Design review of a nanobody against a Paenibacillus transposase

An aspartate beside a leucine and a phenylalanine gave this site its character, placing a negative charge at the edge of a hydrophobic patch. The target was an IS116/IS110/IS902 family transposase from Paenibacillus, possibly a single domain of it, and the binder was a 116-residue nanobody. However believable they look, the structures and binding effects described here were computed, not measured.

Target sequence: MANRETVTKRLNSAVNQIHRWVDIVFPELRQVFKILTCTSSIATLRLFPLPSDISQLNTEQVLAGWKQYVKRHAGVKRAELLITLAKSSVGTTQALHAYKLHLGQLLEEYDLASVSLNRLSMS

Starting nanobody: QVQLVESGGGLVQPRGSLRLSCAASGFTLSILFVSWYRQAPGKEREMVSTIVRSTGNSNYSDSVKGRFTISRDNAKNTVYLHMNSLKPEDTAVYYCNARLPYRSPWGQGTQVTVSS

Predicted complex (target, then binder):
């Protein structure tokens, strides 16, 4: 119970920080994915989190990235929307290296907390 | 860990050709796509071409379309950049970059010099 509460707090903190990160760096991602923690959205954040990462890609490359992590991934129209919104993003263009590094850390914490919570649920 | 090693650079005359190689080692199955970048003295590093490892889908910057071709050999864990119709403006250090979850490692670079 105390262990579960601690892991839940870590998960919630990681999720909250991912939301904040998105609102600063790529706010339009919310127009592509209603649930930012859905598997296609998380795959996007793992592989091409910045608008500048995405605007250089074509739809086949976005789909290939999603396919690596998601069996029932978002389709061609969602990929087209993602690319279109990345090209006109109003997210910050400053300190992007630091933001990208921080997101990587947040995603690792998100993954660890998710695994830990699942293990505690099964015991 | 993934390590990338570029090779094949050198000195070439205008309108000449070169083939660059980017050999990957380590946990290469997690590589989604490989990109070639270049950096000329005093300039920012710029994307040249990208290829999806699993499908071979590729794209090119406008400055190299029609002259450069990217390809891969998954059995050798190697990506190639075939450069034709080279111009003095193509002179740069060429780097390969791999996209993985959480990481985006770079190779050490290989120099391409096109004599004027």
């Amino acid at each position: 119970m105390a262990n579960r509460e601690t892991v839940t707090k870590r998960l919630n903190s990681a999720v909250n920080q991912i939301h904040r990160w998105v609102d600063i760096v790529f706010p339009e991602l919310r127009q592509v994915f209603k649930i930012l923690t859905c598997t296609s959205s998380i795959a996007t954040l793992r592989l091409f989190p910045l608008p500048s990462d995405i605007s250089q890609l074509n739809t086949e490359q976005v789909l290939a990235g999603w396919k690596q992590y998601v069996k029932r991934h978002a389709g061609v129209k969602r990929a087209e929307l993602l690319i279109t919104l990345a090209k006109s993003s109003v997210g910050t263009t400053q300190a992007l290296h630091a933001y990208k590094l921080h997101l990587g850390q947040l995603l690792e914490e998100y993954d660890l907390a998710s695994v830990s919570l699942n293990r505690l649920s099964m015991s | 860990q993934v390590q990338l090693v570029e090779s094949g650079g050198g000195l070439v005359q205008p309108r000449g050709s070169l083939r660059l190689s980017c050999a990957a080692s380590g946990f290469t199955l997690s590589i989604l796509f490989v990109s070639w970048y270049r950096q000329a003295p005093g300039k920012e590093r710029e994307m040249v071409s990208t290829i999806v490892r699993s499908t071979g889908n590729s794209n090119y910057s406008d400055s190299v379309k029609g002259r450069f071709t990217i390809s891969r050999d998954n059995a050798k864990n190697t990506v190639y950049l075939h450069m034709n119709s080279l111009k003095p403006e193509d002179t740069a250090v060429y780097y390969c970059n791999a996209r993985l979850p959480y990481r985006s490692p770079w190779g050490q670079g290989t120099q391409v010099t096109v004599s004027s």

Numbering runs sequentially along each chain and follows no antibody scheme. In the starting model, the nanobody's CDR3 reached that aspartate, D53, along with target R46, L47 and Y69. CDR1 lay against target L47, L57 and G65, while CDR2 met target Q56, E60, Q61 and A64. Each mutant was made from the best design so far, the incumbent, and compared with it.

Mutant 1. R to N at position 99 replaced a CDR3 arginine that formed a salt bridge with target D53 and a hydrogen bond to the target's L47 backbone, close to the like charge of target K100. The change was predicted to be damaging, and the starting design stayed. No reliable binding pose emerged. Asparagine is short and neutral, so it probably could not stand in for the arginine at D53.

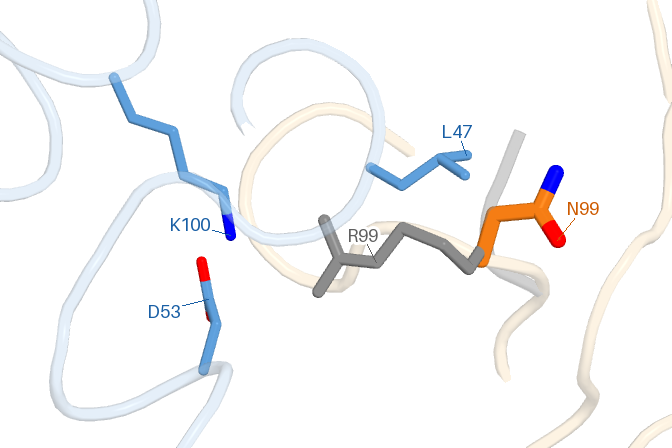
R to N at position 99 near target L47, D53 and K100, with the old side chain gray, the new one orange and target residues blue, as in all close-ups. Throughout, dashed lines are the polar contacts of just the one model drawn; the text counts only contacts that most of the models share.

Mutant 2. L to T at position 32 was combined with R to E at position 99. The CDR1 leucine had rested against target L47 and G65, and the arginine had paired with D53. Prediction marked the pair as damaging, and the mutant could not be placed with confidence. Glutamate would be expected to repel D53, although the more polar threonine may also have contributed.

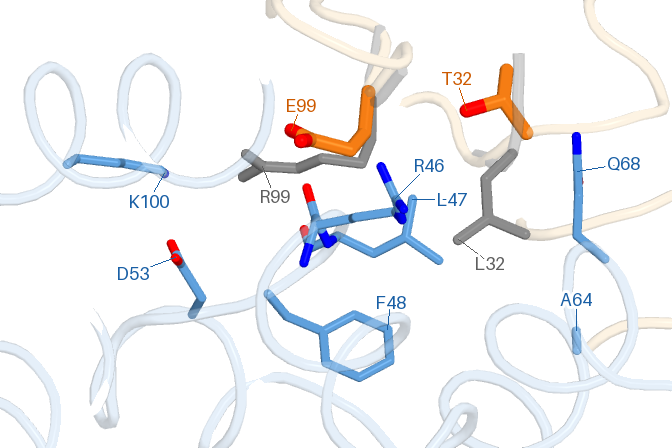
R to E at position 99 and L to T at position 32, with target residues including L47, D53, A64 and K100.

Mutant 3. S to T at position 58 came with P to S at position 101. The CDR2 serine had only grazed target N58 and Q61, while the CDR3 proline lay against target Y69. Together they were predicted to be damaging. The pose became uncertain, perhaps because serine offered neither the nonpolar ring of proline nor its hold on the loop, but the changes were not separated.

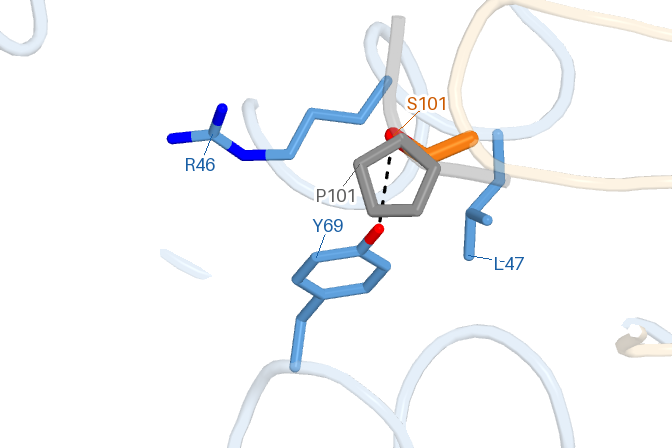
P to S at position 101, with target R46, L47 and Y69.

Mutant 4. L to S at position 29 and L to V at position 32 both altered CDR1. The first leucine had no lasting target contact, and the second touched target L47 and G65. This mutant was predicted to be advantageous and became the incumbent. Binder S29 still made no regular contact, V32 met target L47 and A64, and binder P101 gained contact with L47. A smaller hydrophobic side chain may have let the loops settle closer, though either change could have been responsible.

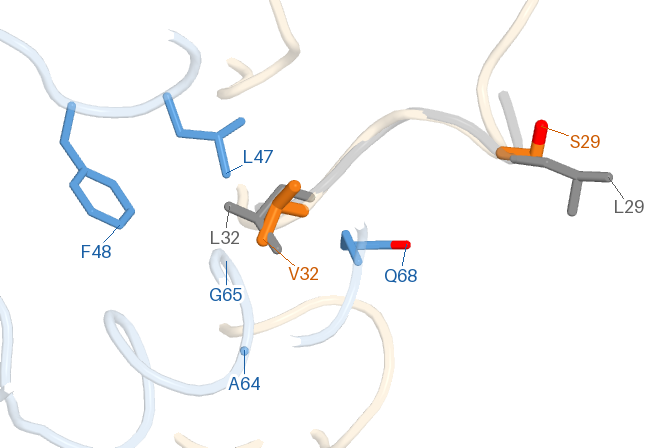
L to V at position 32 and L to S at position 29, with target L47, F48, A64, G65 and Q68.

Mutant 5. L to R at position 100 replaced a CDR3 leucine that only brushed target R46 and L47. The predicted effect was strongly advantageous, and the arginine was carried forward. It touched those residues just as lightly, while binder V32 exchanged its contact with target L47 for one with Y69. These small differences did not explain so large a gain.

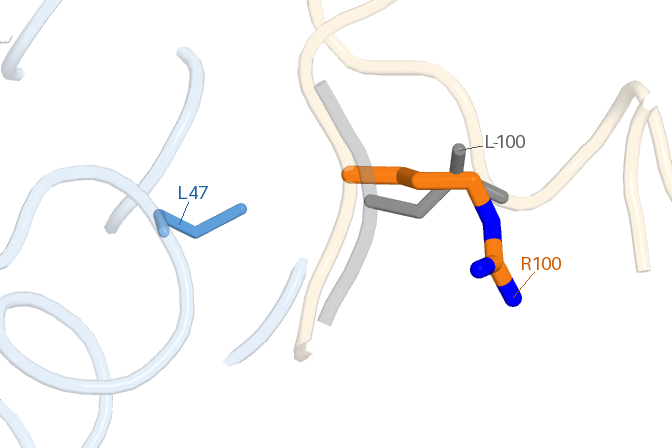
L to R at position 100, with target L47.

Mutant 6. I to L at position 31 was paired with F to Y at position 33, both in CDR1. The isoleucine had glanced off target Q68, and the phenylalanine sat among target F48, L57 and Q61. The combination was predicted to be severely damaging and yielded no dependable pose. Tyrosine may have pushed a hydroxyl into a largely nonpolar space, but this mutant could not apportion the loss.

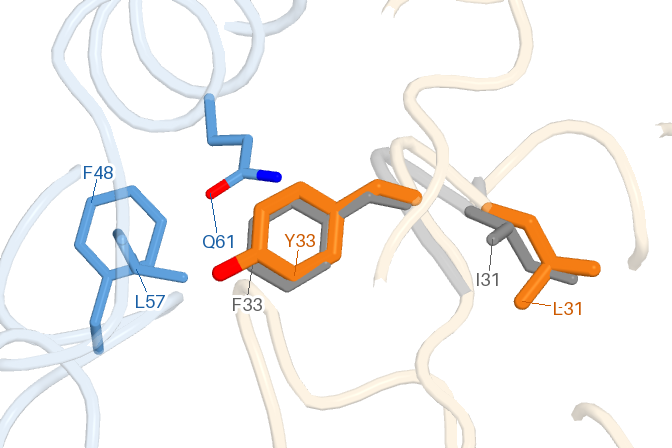
F to Y at position 33 and I to L at position 31, with target F48, L57 and Q61.

Mutant 7. The changes were F to L at position 33, R to L at position 100 and Y to D at position 102. The phenylalanine had contacted target F48, L57 and Q61, and the arginine had skimmed R46 and L47. The tyrosine had lain against target R46 and L107, hydrogen bonding to R46 and D111. The set was predicted to be advantageous and made the new incumbent, with leucine restored at position 100. Binder L33 kept the phenylalanine's partners, and L100 remained peripheral. Binder D102 gave up L107 and D111 but retained a backbone-to-backbone hydrogen bond with R46 and formed a salt bridge to it. Binder T50 and N59 also picked up hydrogen bonds to target Q61. The new charge pair was a plausible source of the gain, though it was never isolated.

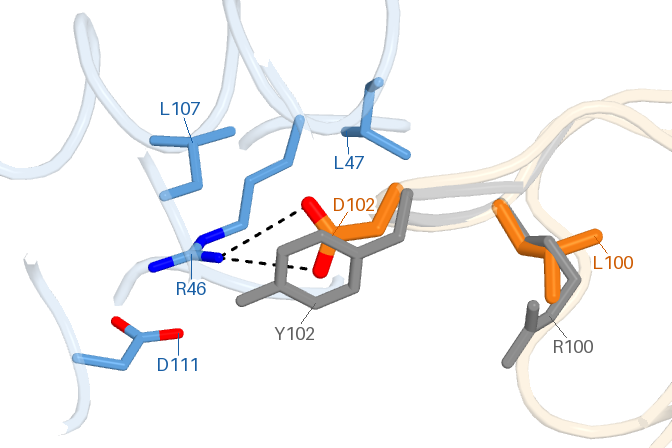
Y to D at position 102 and R to L at position 100, with target R46, L47, L107 and D111.

Mutant 8. V to G at position 32, L to Q at position 33 and R to N at position 53 were made together. The valine had covered target A64, G65 and Y69, the leucine had met F48, L57 and Q61, and the CDR2 arginine had just reached Q68. Heavy damage was predicted, with no trustworthy pose. Removing one hydrophobic side chain and making its neighbor polar probably weakened the CDR1 contact patch.

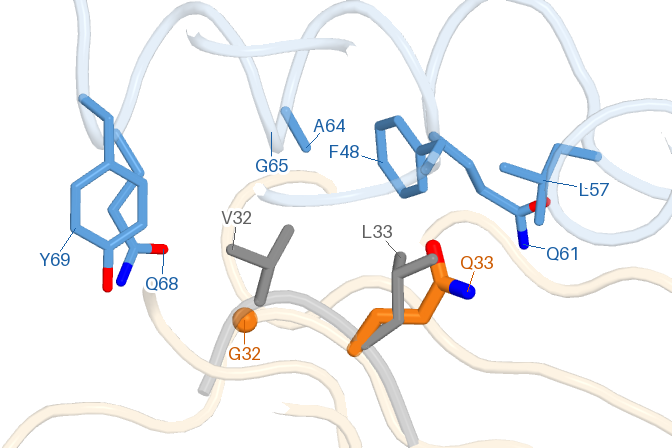
L to Q at position 33 and V to G at position 32, with target residues including F48, L57, A64 and Y69.

Mutant 9. I to L at position 31 was now made alone, at a residue only lightly touching target Q68 and Y69. It was predicted to be very damaging. The leucine held no lasting contact, and the pose shifted. Binder S29 and S30 lost backbone hydrogen bonds to target Q68 and Y69, and V32 left G65. Binder M47 and T50 moved onto target L57, and T55 bonded to E60, without making up the loss. Isoleucine's particular shape may have supported the CDR1 conformation, and this change could also have contributed in mutant 6.

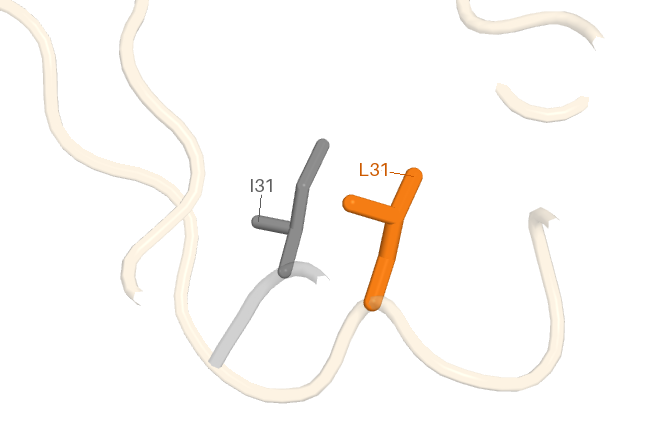
I to L at position 31, with no target residue close enough to be drawn.

Mutant 10. L to Y at position 33 replaced the leucine lodged among target F48, L57 and Q61. The prediction was again one of severe damage, and the nanobody found no convincing placement. Since phenylalanine had occupied this space in earlier incumbents, the likely difficulty was the hydroxyl, with its added length and polarity, more than the ring.

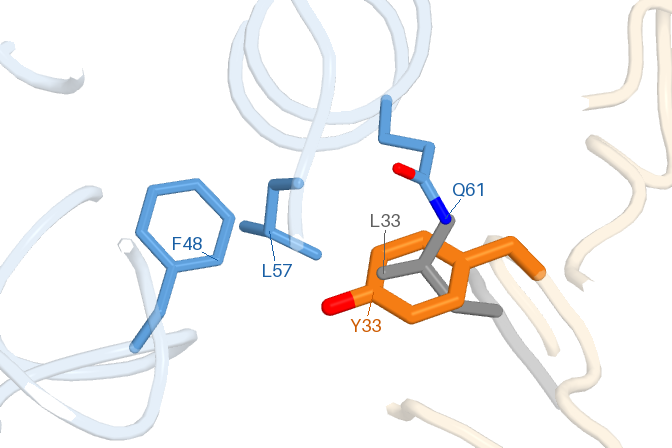
L to Y at position 33, with target F48, L57 and Q61.

Mutant 11. This mutant carried L to W at position 33, R to I at position 99 and D to N at position 102. The leucine had contacted target F48, L57 and Q61. The arginine had lain along L47 and F48 while pairing with D53, and the aspartate had paired with R46. The changes were predicted to be highly damaging. In a different pose, binder W33 met target L47, F48 and G65, while I99 and N102 both contacted Q61. Losing the salt bridges while enlarging position 33 probably left the original arrangement unsupported.

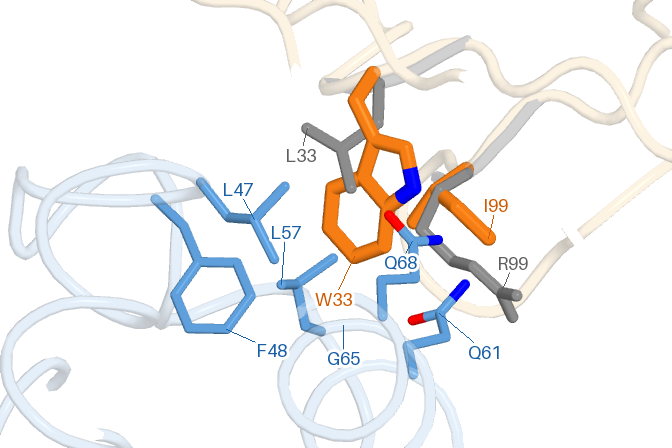
L to W at position 33 and R to I at position 99, with target residues including L47, F48, Q61 and G65.

Mutant 12. R to K at position 99 kept the positive charge of the residue that bridged to target D53, bonded to the L47 backbone and lay against L47 and F48. The swap was predicted to be severely damaging, leaving the pose unresolved. Charge alone was apparently insufficient. Arginine's longer reach and flat, hydrogen-bonding guanidinium group may have served D53 and the backbone at once.

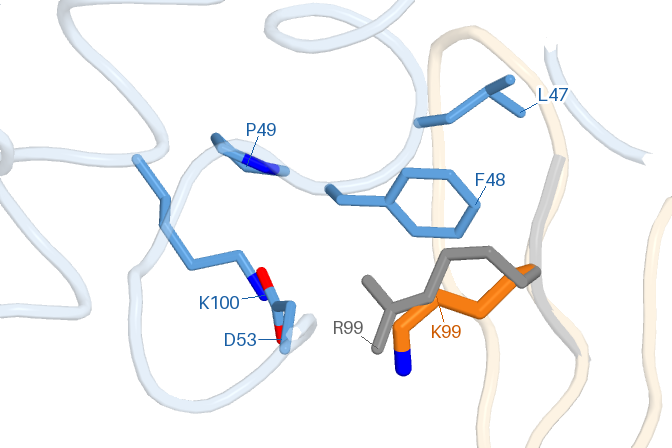
R to K at position 99, with target L47, F48, P49, D53 and K100.

Mutant 13. I to D at position 31 accompanied N to L at position 57. The isoleucine had sat at the fringe of target Q68 and Y69, and the CDR2 asparagine had hydrogen bonded to target N58 and E60. A large damaging effect was predicted, and no credible complex resulted. Leucine could not make those side-chain bonds, and aspartate may have unsettled CDR1, so either could have mattered.

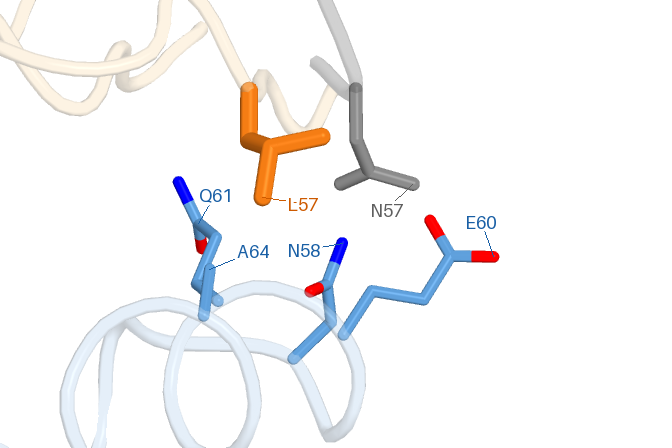
N to L at position 57, with target N58, E60, Q61 and A64.

Mutant 14. I to V at position 31 and L to F at position 100 replaced marginal contacts, the first with target Q68 and Y69 and the second with R46 and L47. They were predicted to be strongly damaging. The pose shifted, with binder V31 grazing Q68 and F100 making a backbone hydrogen bond to Y69. Binder S29 lost its bond to Q68, S30 switched from Y69 to Q68, and V32 left G65. The resemblance to mutant 9 suggested position 31, without clearing the phenylalanine.

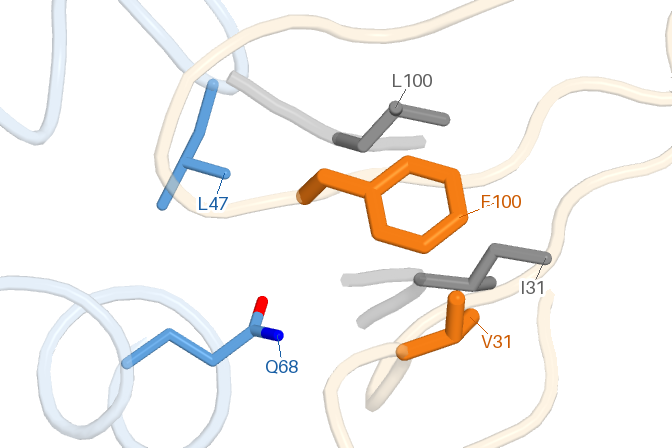
L to F at position 100 and I to V at position 31, with target L47 and Q68.

Mutant 15. V to E at position 32 was joined by V to T at position 52. The CDR1 valine had lain against target A64, G65 and Y69, and the CDR2 valine against Q61 and A64. The predicted result was very damaging, with no secure pose. Both changes brought polar groups to a helix face whose alanine and glycine offered no side-chain bonding partners, a likely cost.

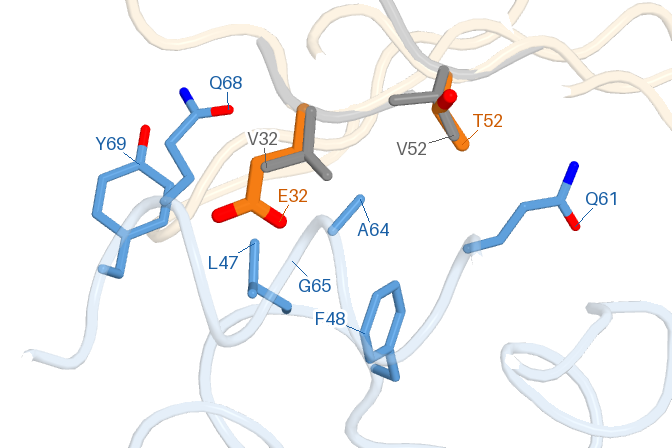
V to E at position 32 and V to T at position 52, with target residues including Q61, A64, G65 and Y69.

Mutant 16. S to G at position 30 went with V to A at position 52. The serine had made a backbone hydrogen bond to target Y69, and the valine had touched Q61 and A64. This pair was predicted to be heavily damaging, and its placement was unreliable. Glycine could in principle keep that bond but may have loosened CDR1, while alanine would cover less of the helix.

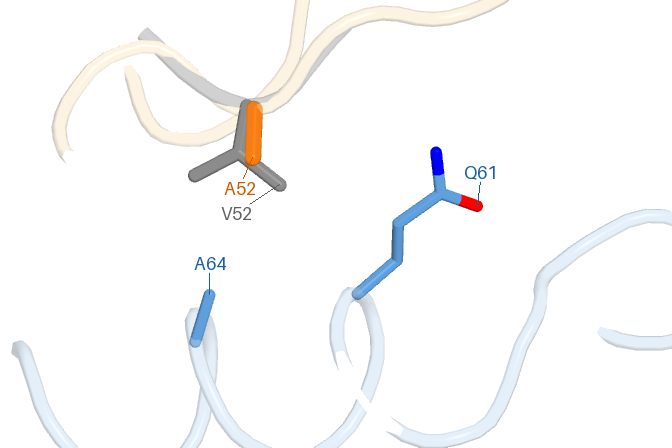
V to A at position 52, with target Q61 and A64.

Mutant 17. N to H at position 57, D to S at position 102 and S to P at position 104 were combined. The asparagine had bonded to target N58 and E60, the aspartate to R46, and the CDR3 serine to target K100. Severe damage was predicted, and no well-defined pose remained. Disturbing polar contacts in both loops was the likely cause, with no single change accountable.

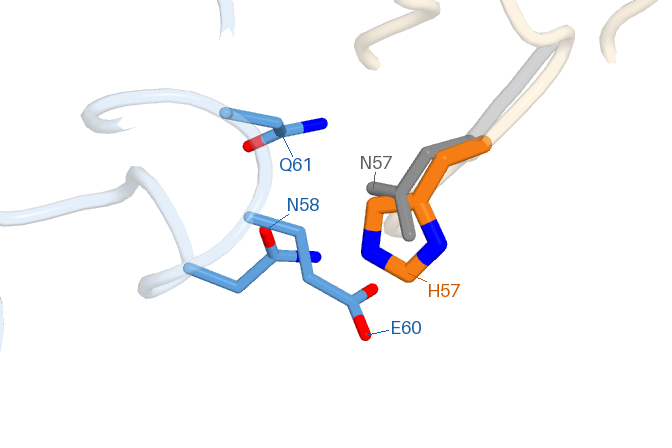
N to H at position 57, with target N58, E60 and Q61.

The best design overall was mutant 7, which had a confidently modelled interface and was predicted to be strongly advantageous over the start. It carried L to S at position 29, L to V at position 32, F to L at position 33 and Y to D at position 102.

Final nanobody: QVQLVESGGGLVQPRGSLRLSCAASGFTSSIVLVSWYRQAPGKEREMVSTIVRSTGNSNYSDSVKGRFTISRDNAKNTVYLHMNSLKPEDTAVYYCNARLPDRSPWGQGTQVTVSS

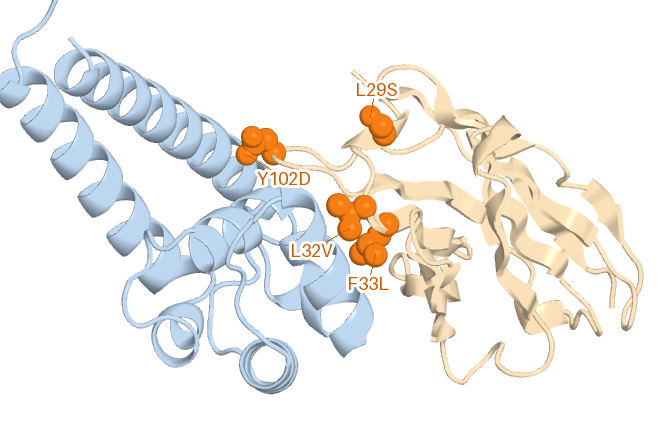
The whole final complex, with the target pale blue, the binder pale orange and side chains that differ from the start as orange spheres.

The predictions favored a hydrophobic center flanked by matched charges. Binder position 99 wanted arginine to engage target D53 and the L47 backbone, and neither lysine nor asparagine substituted. Aspartate at position 102 complemented target R46, and proline at 101 covered R46, L47 and Y69. Position 33 suited leucine or phenylalanine against target F48, L57 and Q61, while valines at 32 and 52 fitted the helix around A64. Binder N57, N59 and S104 supplied hydrogen bonds to target N58 and E60, Q56 and Q61, and K100, respectively. Much of this evidence came from combined changes, and the preference at binder position 100 remained unexplained.

The predictions argued against tyrosine at position 33 and, less directly, against polar or very small side chains at 32, 33 and 52. They also favored keeping binder I31, which hardly touched the target but appeared to hold CDR1 in place along Q68 and Y69.